# Refining a nanobody against a Synergistota nucleotidyltransferase

The target was a nucleotidyltransferase from Synergistota, or possibly one domain of it. The site was a mostly helical surface with an adjoining loop, offering hydrophobic, polar and charged side chains.

Target sequence: MISFDQYEWALERYGEMLDYWKEAEQNRQADRLVLEAAREALVRRFEYLVESAWKTCKRLLIETEGYSGEIGPKTLFRLAGGLGMLDAETWITFWDAHLGTSHDYSEEKSGALLHHAEALEKQASLLLDAMRLKLAAGAGDG

Starting nanobody: QVQLQESGGGLVQAGGSLRLSCAASGNTSGINNMGWYRQAPGKEREFVAAIISGDNTFYADSVKGRFTISRDNAKNTVYLQMNSLKPEDTAVYYCASLDNDYWGQGTQVTVSS

This is the structural model for those sequences.
């Protein structure tokens, strides 16, 4: 049985931290340690959300398309993209960004993360909608 | 490095059939998940079909029931059997490895009405 609860939770928590971090970055009076903690938390939630997206989408495609082989994240994203559920190259970009997590706290990596951070929230929300539609269609058409 | 070469394209009347082939050469040990894509003039490249480990297959809705992807691992070749062709299927068809960015050069399929 496919549940989106963990993915929805990850998306909600990511959005909360993203909003907090964006407001804190624009606040010239923000405590430096608070900004550092928010940035680190955001990176961890980015990682978790991307992992949750790939695992949830993978389970969904197994259920609705009936495959049994093991596939990696890039093939999964390309299949999901081919089925119209997401933009494959965008999600592969998110995937690759999350792989560099041990070094994401550098000034260069943090800047690159900012570009992906807002896009991930939007794309993860769209993916949730697409997965719900796919599940309803797959259950009906078999 | 892997090289992918498509063949089997051509001109066919609507309702007809074509079989495309994609031969892989070079280091083929990393090409277990393969796909076909197509691109019509003025349009973005779109997914057509995929075959992954365990020989499970996936199809775009527009080709389900008409196209069949298959492969012959002994020949390192992936096939796309295209039946009941429509003018809307006119495009350059590309073979690709889904695990990485290996792409063929494409083969033209033209379906006349």
């Amino acid at each position: 049985m496919i549940s989106f609860d963990q993915y929805e939770w990850a998306l909600e928590r990511y959005g909360e931290m993203l909003d907090y971090w964006k407001e804190a970055e624009q606040n010239r009076q923000a405590d430096r340690l608070v900004l550092e903690a928010a940035r680190e938390a955001l990176v961890r939630r980015f990682e978790y959300l991307v992992e949750s997206a790939w695992k949830t989408c993978k389970r969904l495609l197994i259920e609705t398309e009936g495959y049994s082989g093991e596939i990696g994240p890039k093939t999964l994203f390309r299949l999901a993209g081919g089925l119209g559920m997401l933009d494959a190259e965008t999600w592969i970009t998110f995937w690759d960004a999350h792989l560099g997590t041990s070094h994401d706290y550098s000034e260069e990596k943090s800047g690159a993360l900012l570009h992906h951070a807002e896009a991930l929230e939007k794309q993860a929300s769209l993916l949730l909608d697409a997965m719900r539609l796919k599940l309803a269609a797959g259950a009906g058409d078999g | 490095q892997v090289q992918l070469q498509e063949s089997g394209g051509g001109l066919v009347q609507a309702g007809g059939s074509l079989r495309l082939s994609c031969a892989a050469s070079g280091n083929t040990s990393g090409i277990n998940n393969m796909g076909w894509y197509r691109q019509a003039p003025g349009k973005e490249r779109e997914f057509v079909a995929a075959i992954i480990s365990g020989d499970n297959t996936f199809y775009a809705d527009s080709v389900k029931g008409r196209f069949t992807i298959s492969r012959d691992n002994a020949k390192n070749t992936v096939y796309l059997q295209m039946n009941s062709l429509k003018p809307e299927d006119t495009a350059v068809y590309y073979c690709a490895s889904l695990d990485n960015d290996y792409w063929g050069q494409g083969t033209q399929v033209t379906v006349s009405s």

Numbering runs sequentially along each chain and follows no antibody scheme. Every structure and binding outcome here is a prediction, with no experimental measurement behind it.

In the starting design, the first current lead, CDR1 and CDR3 met the target's Thr75, and CDR3 also reached Arg78 and Leu79. CDR2 lay against the target's Glu65, Tyr67, Ile71 and Leu79. Every replacement below was in the nanobody.

## Trial 1: S53T and D99E

The S53T/D99E variant's predicted affinity was higher than the starting design's. The nanobody's Asp99 had hydrogen-bonded to the target's Thr75. Glu99, one methylene longer, kept that bond, added backbone-mediated ones and packed against Gly72 and Lys74, while neighboring Leu98 lost its bond to Thr75. In CDR2, Thr53 rested on the target's Gly69, which serine had only grazed. Extra reach and bulk may both have helped, and the pair was carried forward.

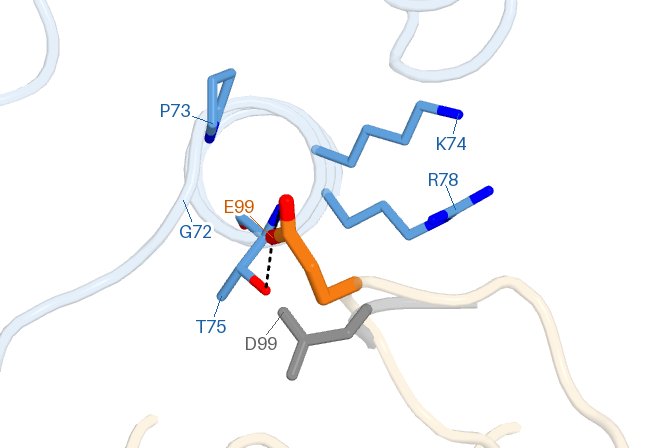
D99E near the target's Gly72, Lys74 and Thr75, with the old side chain gray, the new one orange and target residues blue. The close-ups each come from a single predicted structure, whose polar contacts are dashed; some don't hold up in repeat predictions, and the text doesn't count them.

## Trial 2: L98F and D101E

L98F with D101E was predicted to weaken binding greatly. In CDR3, Phe98 kept leucine's contacts and added the target's Leu79, while Glu101 retained the salt bridge to Arg78. However, the nanobody's Glu99 lost its packing and one bond to Thr75. The larger side chains may have displaced the loop, and neither was kept.

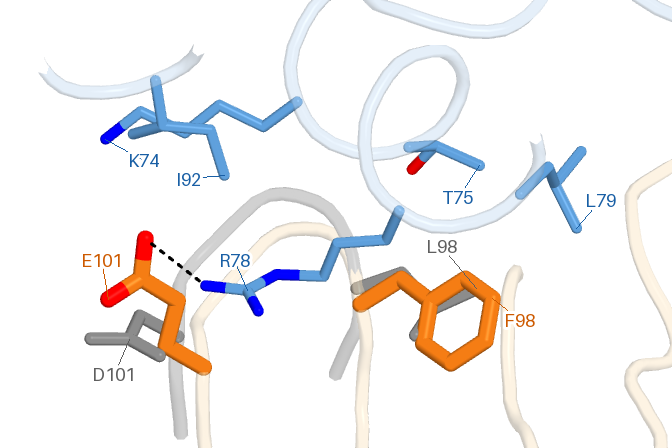
L98F and D101E near the target's Lys74, Arg78 and Leu79.

## Trial 3: I52V and F58L

Mutant I52V/F58L showed enhanced binding in the prediction. Both CDR2 side chains shrank: Val52 let go of the target's Ile71, and Leu58 exchanged Glu65 and Tyr67 for Gly82 and Leu83, keeping Leu79. The nanobody's Asn56 gained a bond to the Gly66 backbone, Glu99 one to the Lys74 backbone, and Asp101 a salt bridge with Lys74. Smaller hydrophobic groups perhaps let the surfaces settle together. This became the current lead.

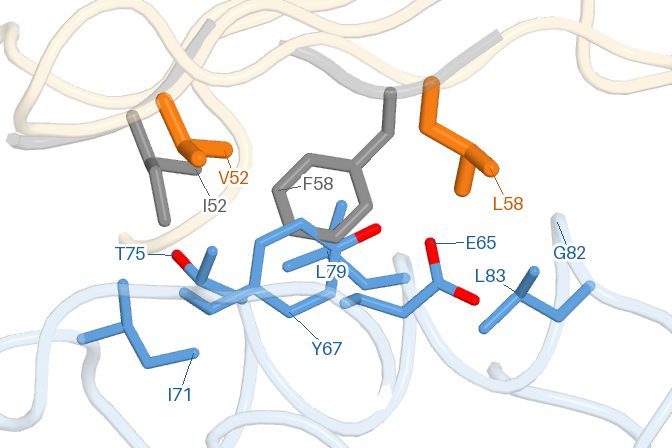
I52V and F58L near the target's Tyr67, Ile71, Leu79 and Leu83.

## Trial 4: N33S and T53I

In the N33S/T53I variant, predicted recognition of the target was far poorer. In the current lead, Asn33 lay against the target's Thr75 and Thr53 against Ser68. The variant could not be placed reliably, so whether the shorter serine or the lost threonine hydroxyl mattered stayed unresolved. Both replacements were dropped.

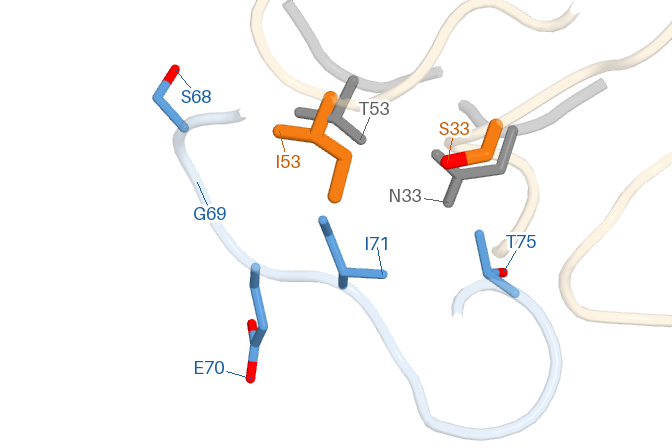
N33S and T53I near the target's Ser68, Gly69 and Thr75.

## Trial 5: L58V and L98I

The L58V/L98I variant was expected to bind much more weakly than the current lead. The shorter Val58 lost the target's Leu79 and Gly82, touching Tyr67 and Leu83 instead, while Ile98 reproduced leucine's contacts. Poorer coverage of the hydrophobic patch was a plausible cause, though isoleucine's branching near the backbone could also have contributed. Neither was kept.

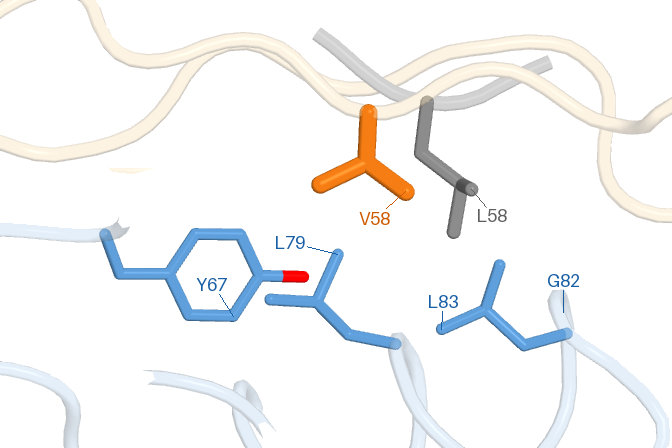
L58V near the target's Tyr67, Leu79, Gly82 and Leu83.

## Trial 6: L58S and D101Y

The L58S/D101Y variant's computed affinity was far lower than the current lead's, and no dependable binding pose emerged. Serine was small and polar where Leu58 had covered the target's Leu79 and Leu83. Tyrosine lacked the charge that had paired Asp101 with Lys74 and Arg78. Either loss might have sufficed, and the variant was discarded.

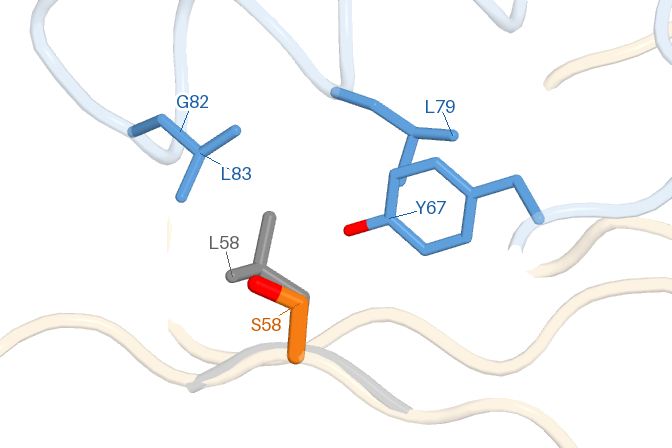
L58S laid onto the earlier design's pose, near the target's Leu79, Gly82 and Leu83.

## Trial 7: N33D and E99Q

N33D with E99Q weakened predicted binding. Asp33 added a hydrogen bond to the target's Thr75, but Gln99 only brushed the surface where glutamate had made several bonds. The nanobody's Asp101 also lost its salt bridge to Lys74. Because glutamine is about glutamate's size, the result suggested a role for the carboxylate beside this basic patch. The current lead stayed.

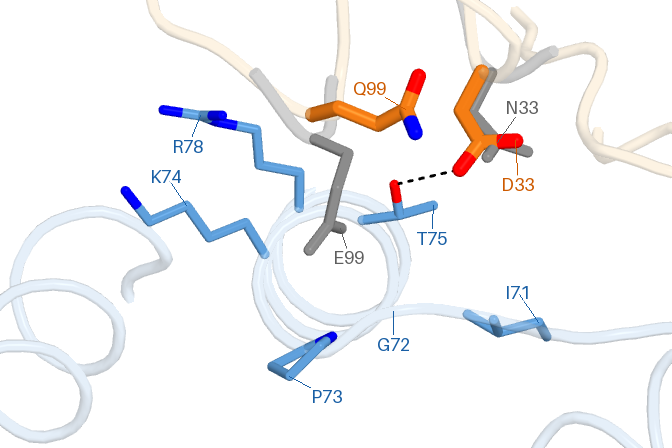
N33D and E99Q near the target's Lys74, Thr75 and Arg78.

## Trial 8: N33E and E99D

Mutant N33E/E99D showed sharply diminished binding in the prediction. Glu33 packed on the target's Thr75 as asparagine had. Asp99 kept one bond to Thr75 but lost the backbone bonds and the packing on Gly72 and Lys74. The shorter reach, the new charge in CDR1, or both could have been responsible. The pair was dropped.

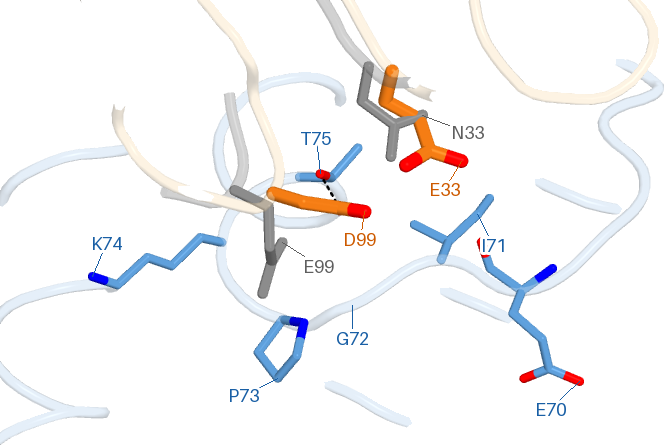
N33E and E99D near the target's Gly72, Lys74 and Thr75.

## Trial 9: N56E and L98E

In the N56E/L98E variant, modelled recognition was much poorer, with no trustworthy pose. The nanobody's Asn56 had bonded to the backbone of the target's Glu65 and Gly66. Glutamate could not donate such bonds and brought like charge toward Glu65. Glu98 put a charge where leucine had packed against Thr75 and Arg78. Both seemed poor matches, and neither was retained.

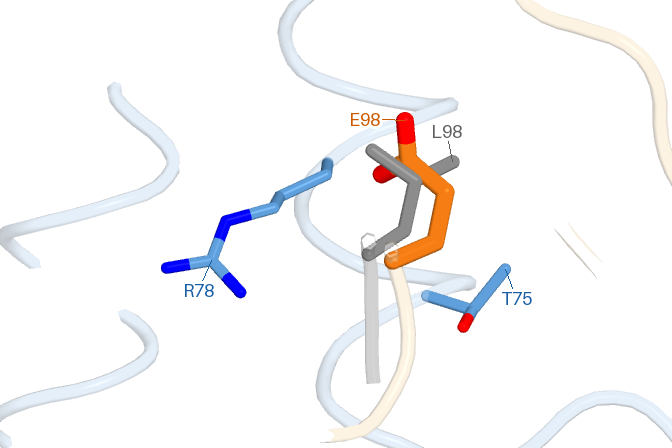
L98E laid onto the earlier design's pose, near the target's Thr75 and Arg78.

## Trial 10: L98F and N100D

The L98F/N100D variant was expected to bind more strongly than the current lead. Phe98 packed on the target's Thr75 and Arg78 without leucine's backbone bond, and neither Asn100 nor Asp100 made a steady contact. The nanobody's Val52 gained Thr75, but Glu99 lost Lys74 and Asp101 approached the target's like-charged Asp96.

These contacts did not explain the gain, although added negative charge may have suited the basic patch. The pair became the current lead. Since L98F had also appeared in trial 2, D101E now looked the likelier liability there.

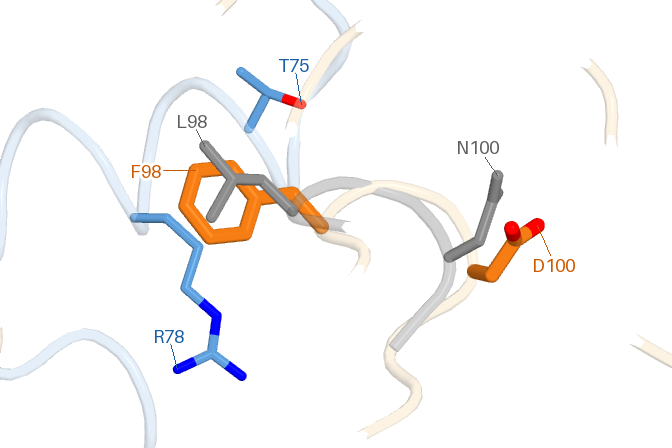
L98F and N100D near the target's Thr75 and Arg78.

## Trial 11: N33H and F98L

The N33H/F98L variant's predicted affinity was far lower than the current lead's. His33 reached the target's Ile71 and Glu70 backbone, Leu98 restored the bond to Arg78, and Glu99 regained Lys74. In CDR2, however, Val52 lost Thr75 and Thr53 lost Ser68. The new contacts may have come at the expense of overall fit, and the variant was set aside.

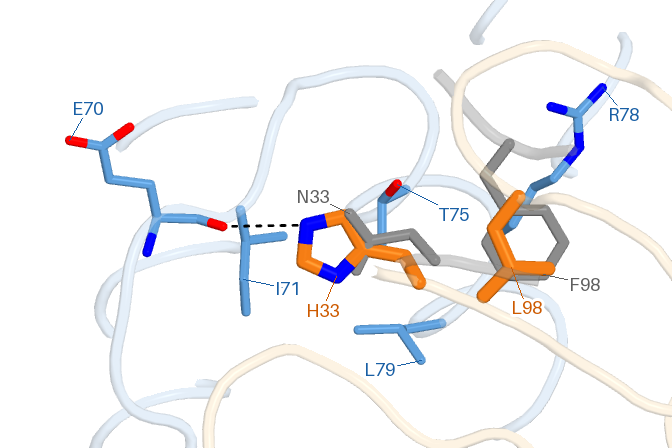
N33H and F98L near the target's Glu70, Ile71, Thr75 and Arg78.

## Trial 12: N33S and V52M

N33S with V52M greatly weakened computed binding. Ser33 scarcely reached the target's Thr75, and Met52 kept Tyr67 and Leu79 but lost Thr75. The nanobody's Thr53 also left Ser68. Although CDR3 regained bonds to Lys74 and Arg78, looser packing around Thr75 may have outweighed them. Neither replacement was kept.

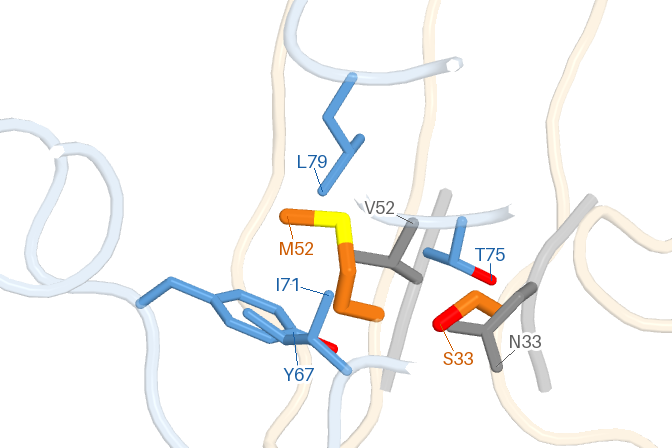
N33S and V52M near the target's Tyr67, Thr75 and Leu79.

## Trial 13: V52I and N56W

Mutant V52I/N56W showed diminished binding in the model. Ile52 traded the target's Thr75 for Ile71. Trp56 kept the bond to the Glu65 backbone and spread over Glu65, Tyr67 and Leu79, while the nanobody's Thr53 lost Ser68. The added bulk perhaps shifted CDR2, and the current lead stayed.

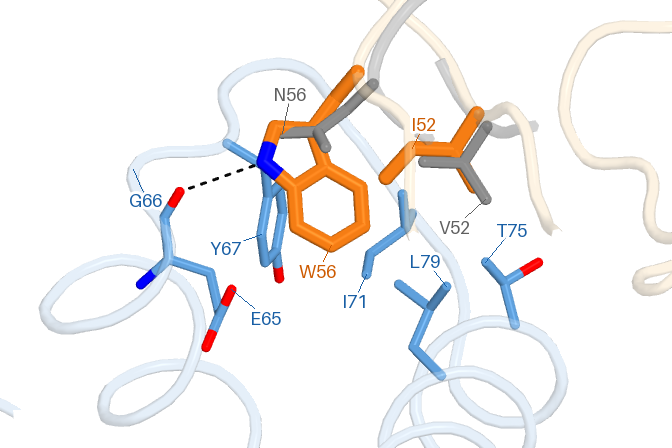
V52I and N56W near the target's Glu65, Tyr67, Ile71 and Leu79.

## Trial 14: N56H and E99D

In the N56H/E99D variant, predicted recognition was essentially intact. His56 bonded to the backbone of the target's Gly66 instead of Glu65 and still touched Tyr67. Asp99 lost Gly72 and the Thr75 backbone but kept one bond to Thr75. Aspartate was thus tolerable here, which cast suspicion on N33E in trial 8, although histidine might have offset a cost. With no clear gain, the current lead was retained.

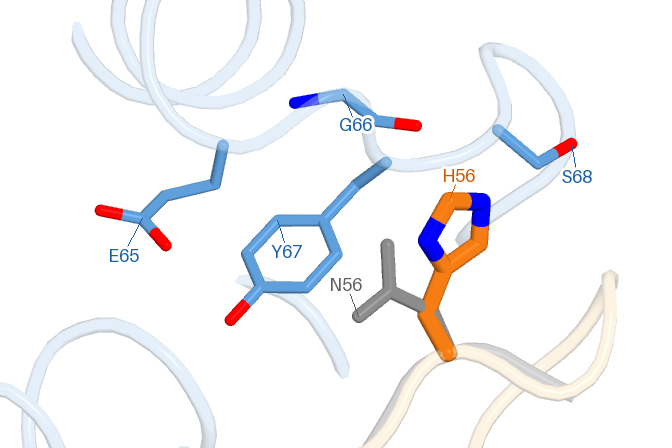
N56H near the target's Glu65, Gly66 and Tyr67.

## Trial 15: T53Q and D101G

The T53Q/D101G variant was expected to bind far more weakly than the current lead, and its placement was uncertain. Glutamine lengthened the side chain that had rested on the target's Ser68. Glycine removed the salt bridges to Lys74 and Arg78 and probably loosened CDR3. Any relief from repulsion by the target's Asp96 seemed insufficient, and the pair was dropped.

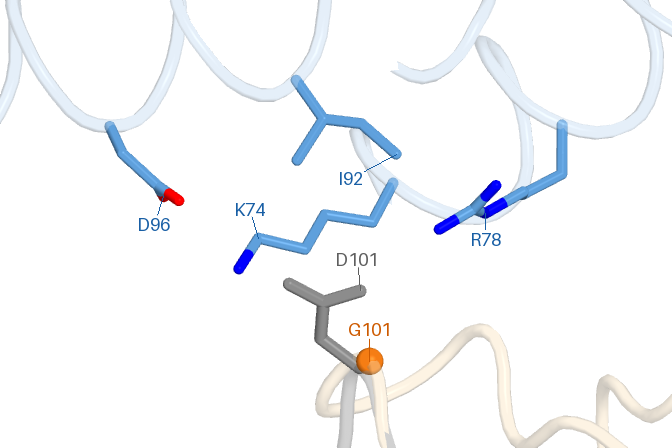
D101G laid onto the earlier design's pose, near the target's Lys74, Arg78 and Asp96.

## Trial 16: T53V and E99L

The T53V/E99L variant's modelled affinity was much lower than the current lead's, without a reliable pose. Valine kept threonine's shape beside the target's Ser68 but lacked its hydroxyl. Leucine could not make glutamate's side-chain bonds to Thr75. Lost polarity at either position may have been to blame, and neither replacement was kept.

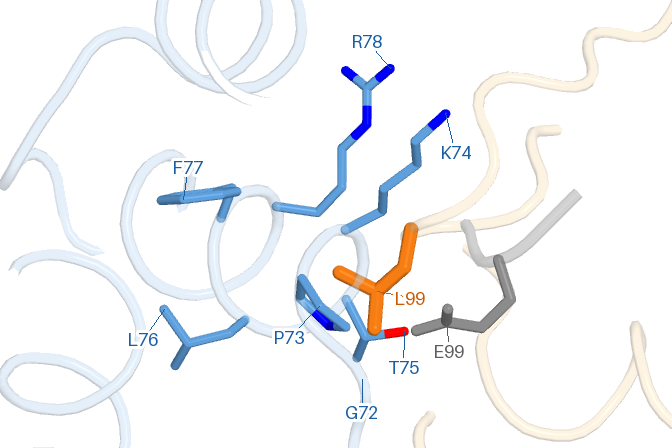
E99L laid onto the earlier design's pose, near the target's Gly72, Lys74 and Thr75.

## Trial 17: F98Y and D101Y

F98Y with D101Y was predicted to weaken binding severely, leaving no convincing pose. Tyr98 added a hydroxyl to the ring that had packed on the target's Thr75 and Arg78, while Tyr101 removed the partner charge for Lys74 and Arg78. The shared D101Y made trial 6 a suggestive parallel, but did not clear F98Y. Both were discarded.

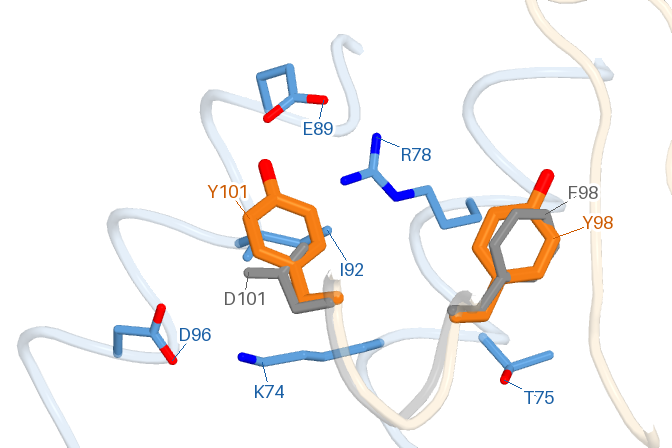
F98Y and D101Y laid onto the earlier design's pose, near the target's Lys74, Thr75 and Arg78.

## What the predictions favor for this target

The best design came from trial 10 and carried I52V, S53T, F58L, L98F, D99E and N100D. It was predicted to bind far better than the start, through a confidently modelled interface.

Final nanobody: QVQLQESGGGLVQAGGSLRLSCAASGNTSGINNMGWYRQAPGKEREFVAAIVTGDNTLYADSVKGRFTISRDNAKNTVYLQMNSLKPEDTAVYYCASFEDDYWGQGTQVTVSS

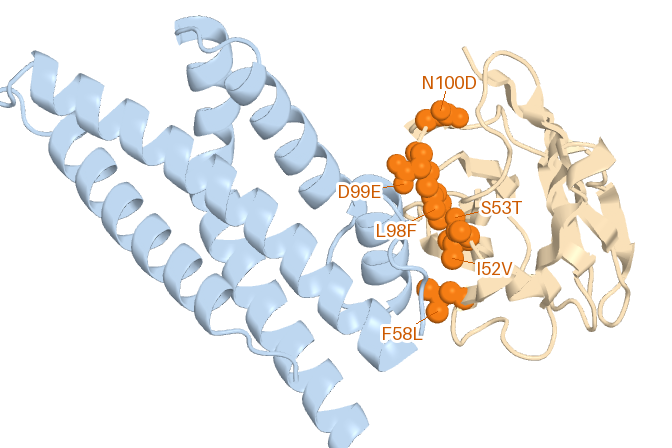
The final complex, with the target pale blue, the nanobody pale orange and side chains differing from the start as orange spheres.

Because replacements came in pairs, each positional preference remained an inference. Over the target's Tyr67, Leu79, Gly82 and Leu83, the predictions favored modest hydrophobic side chains, Val52 and Leu58, with framework Phe47 alongside. Along the target's Glu65 to Ser68, they favored Thr53 and a hydrogen-bond donor at 56, asparagine or possibly histidine.

Around the target's Thr75, they favored Asn33, a hydrophobic residue at 98 and a carboxylate at 99, with phenylalanine and glutamate in the best design. The target's Lys74 and Arg78 were best served by Asp101, with framework Trp103 against Arg78. Asp100 accompanied a gain without steadily touching the target.

The predictions argued against replacing Asn33, Thr53 or Asp101, enlarging Val52, shrinking Leu58, neutralizing position 99, or putting polar side chains at 98. They favored compact hydrophobic packing beside well-placed acids, and extra contacts alone were no guarantee of improvement.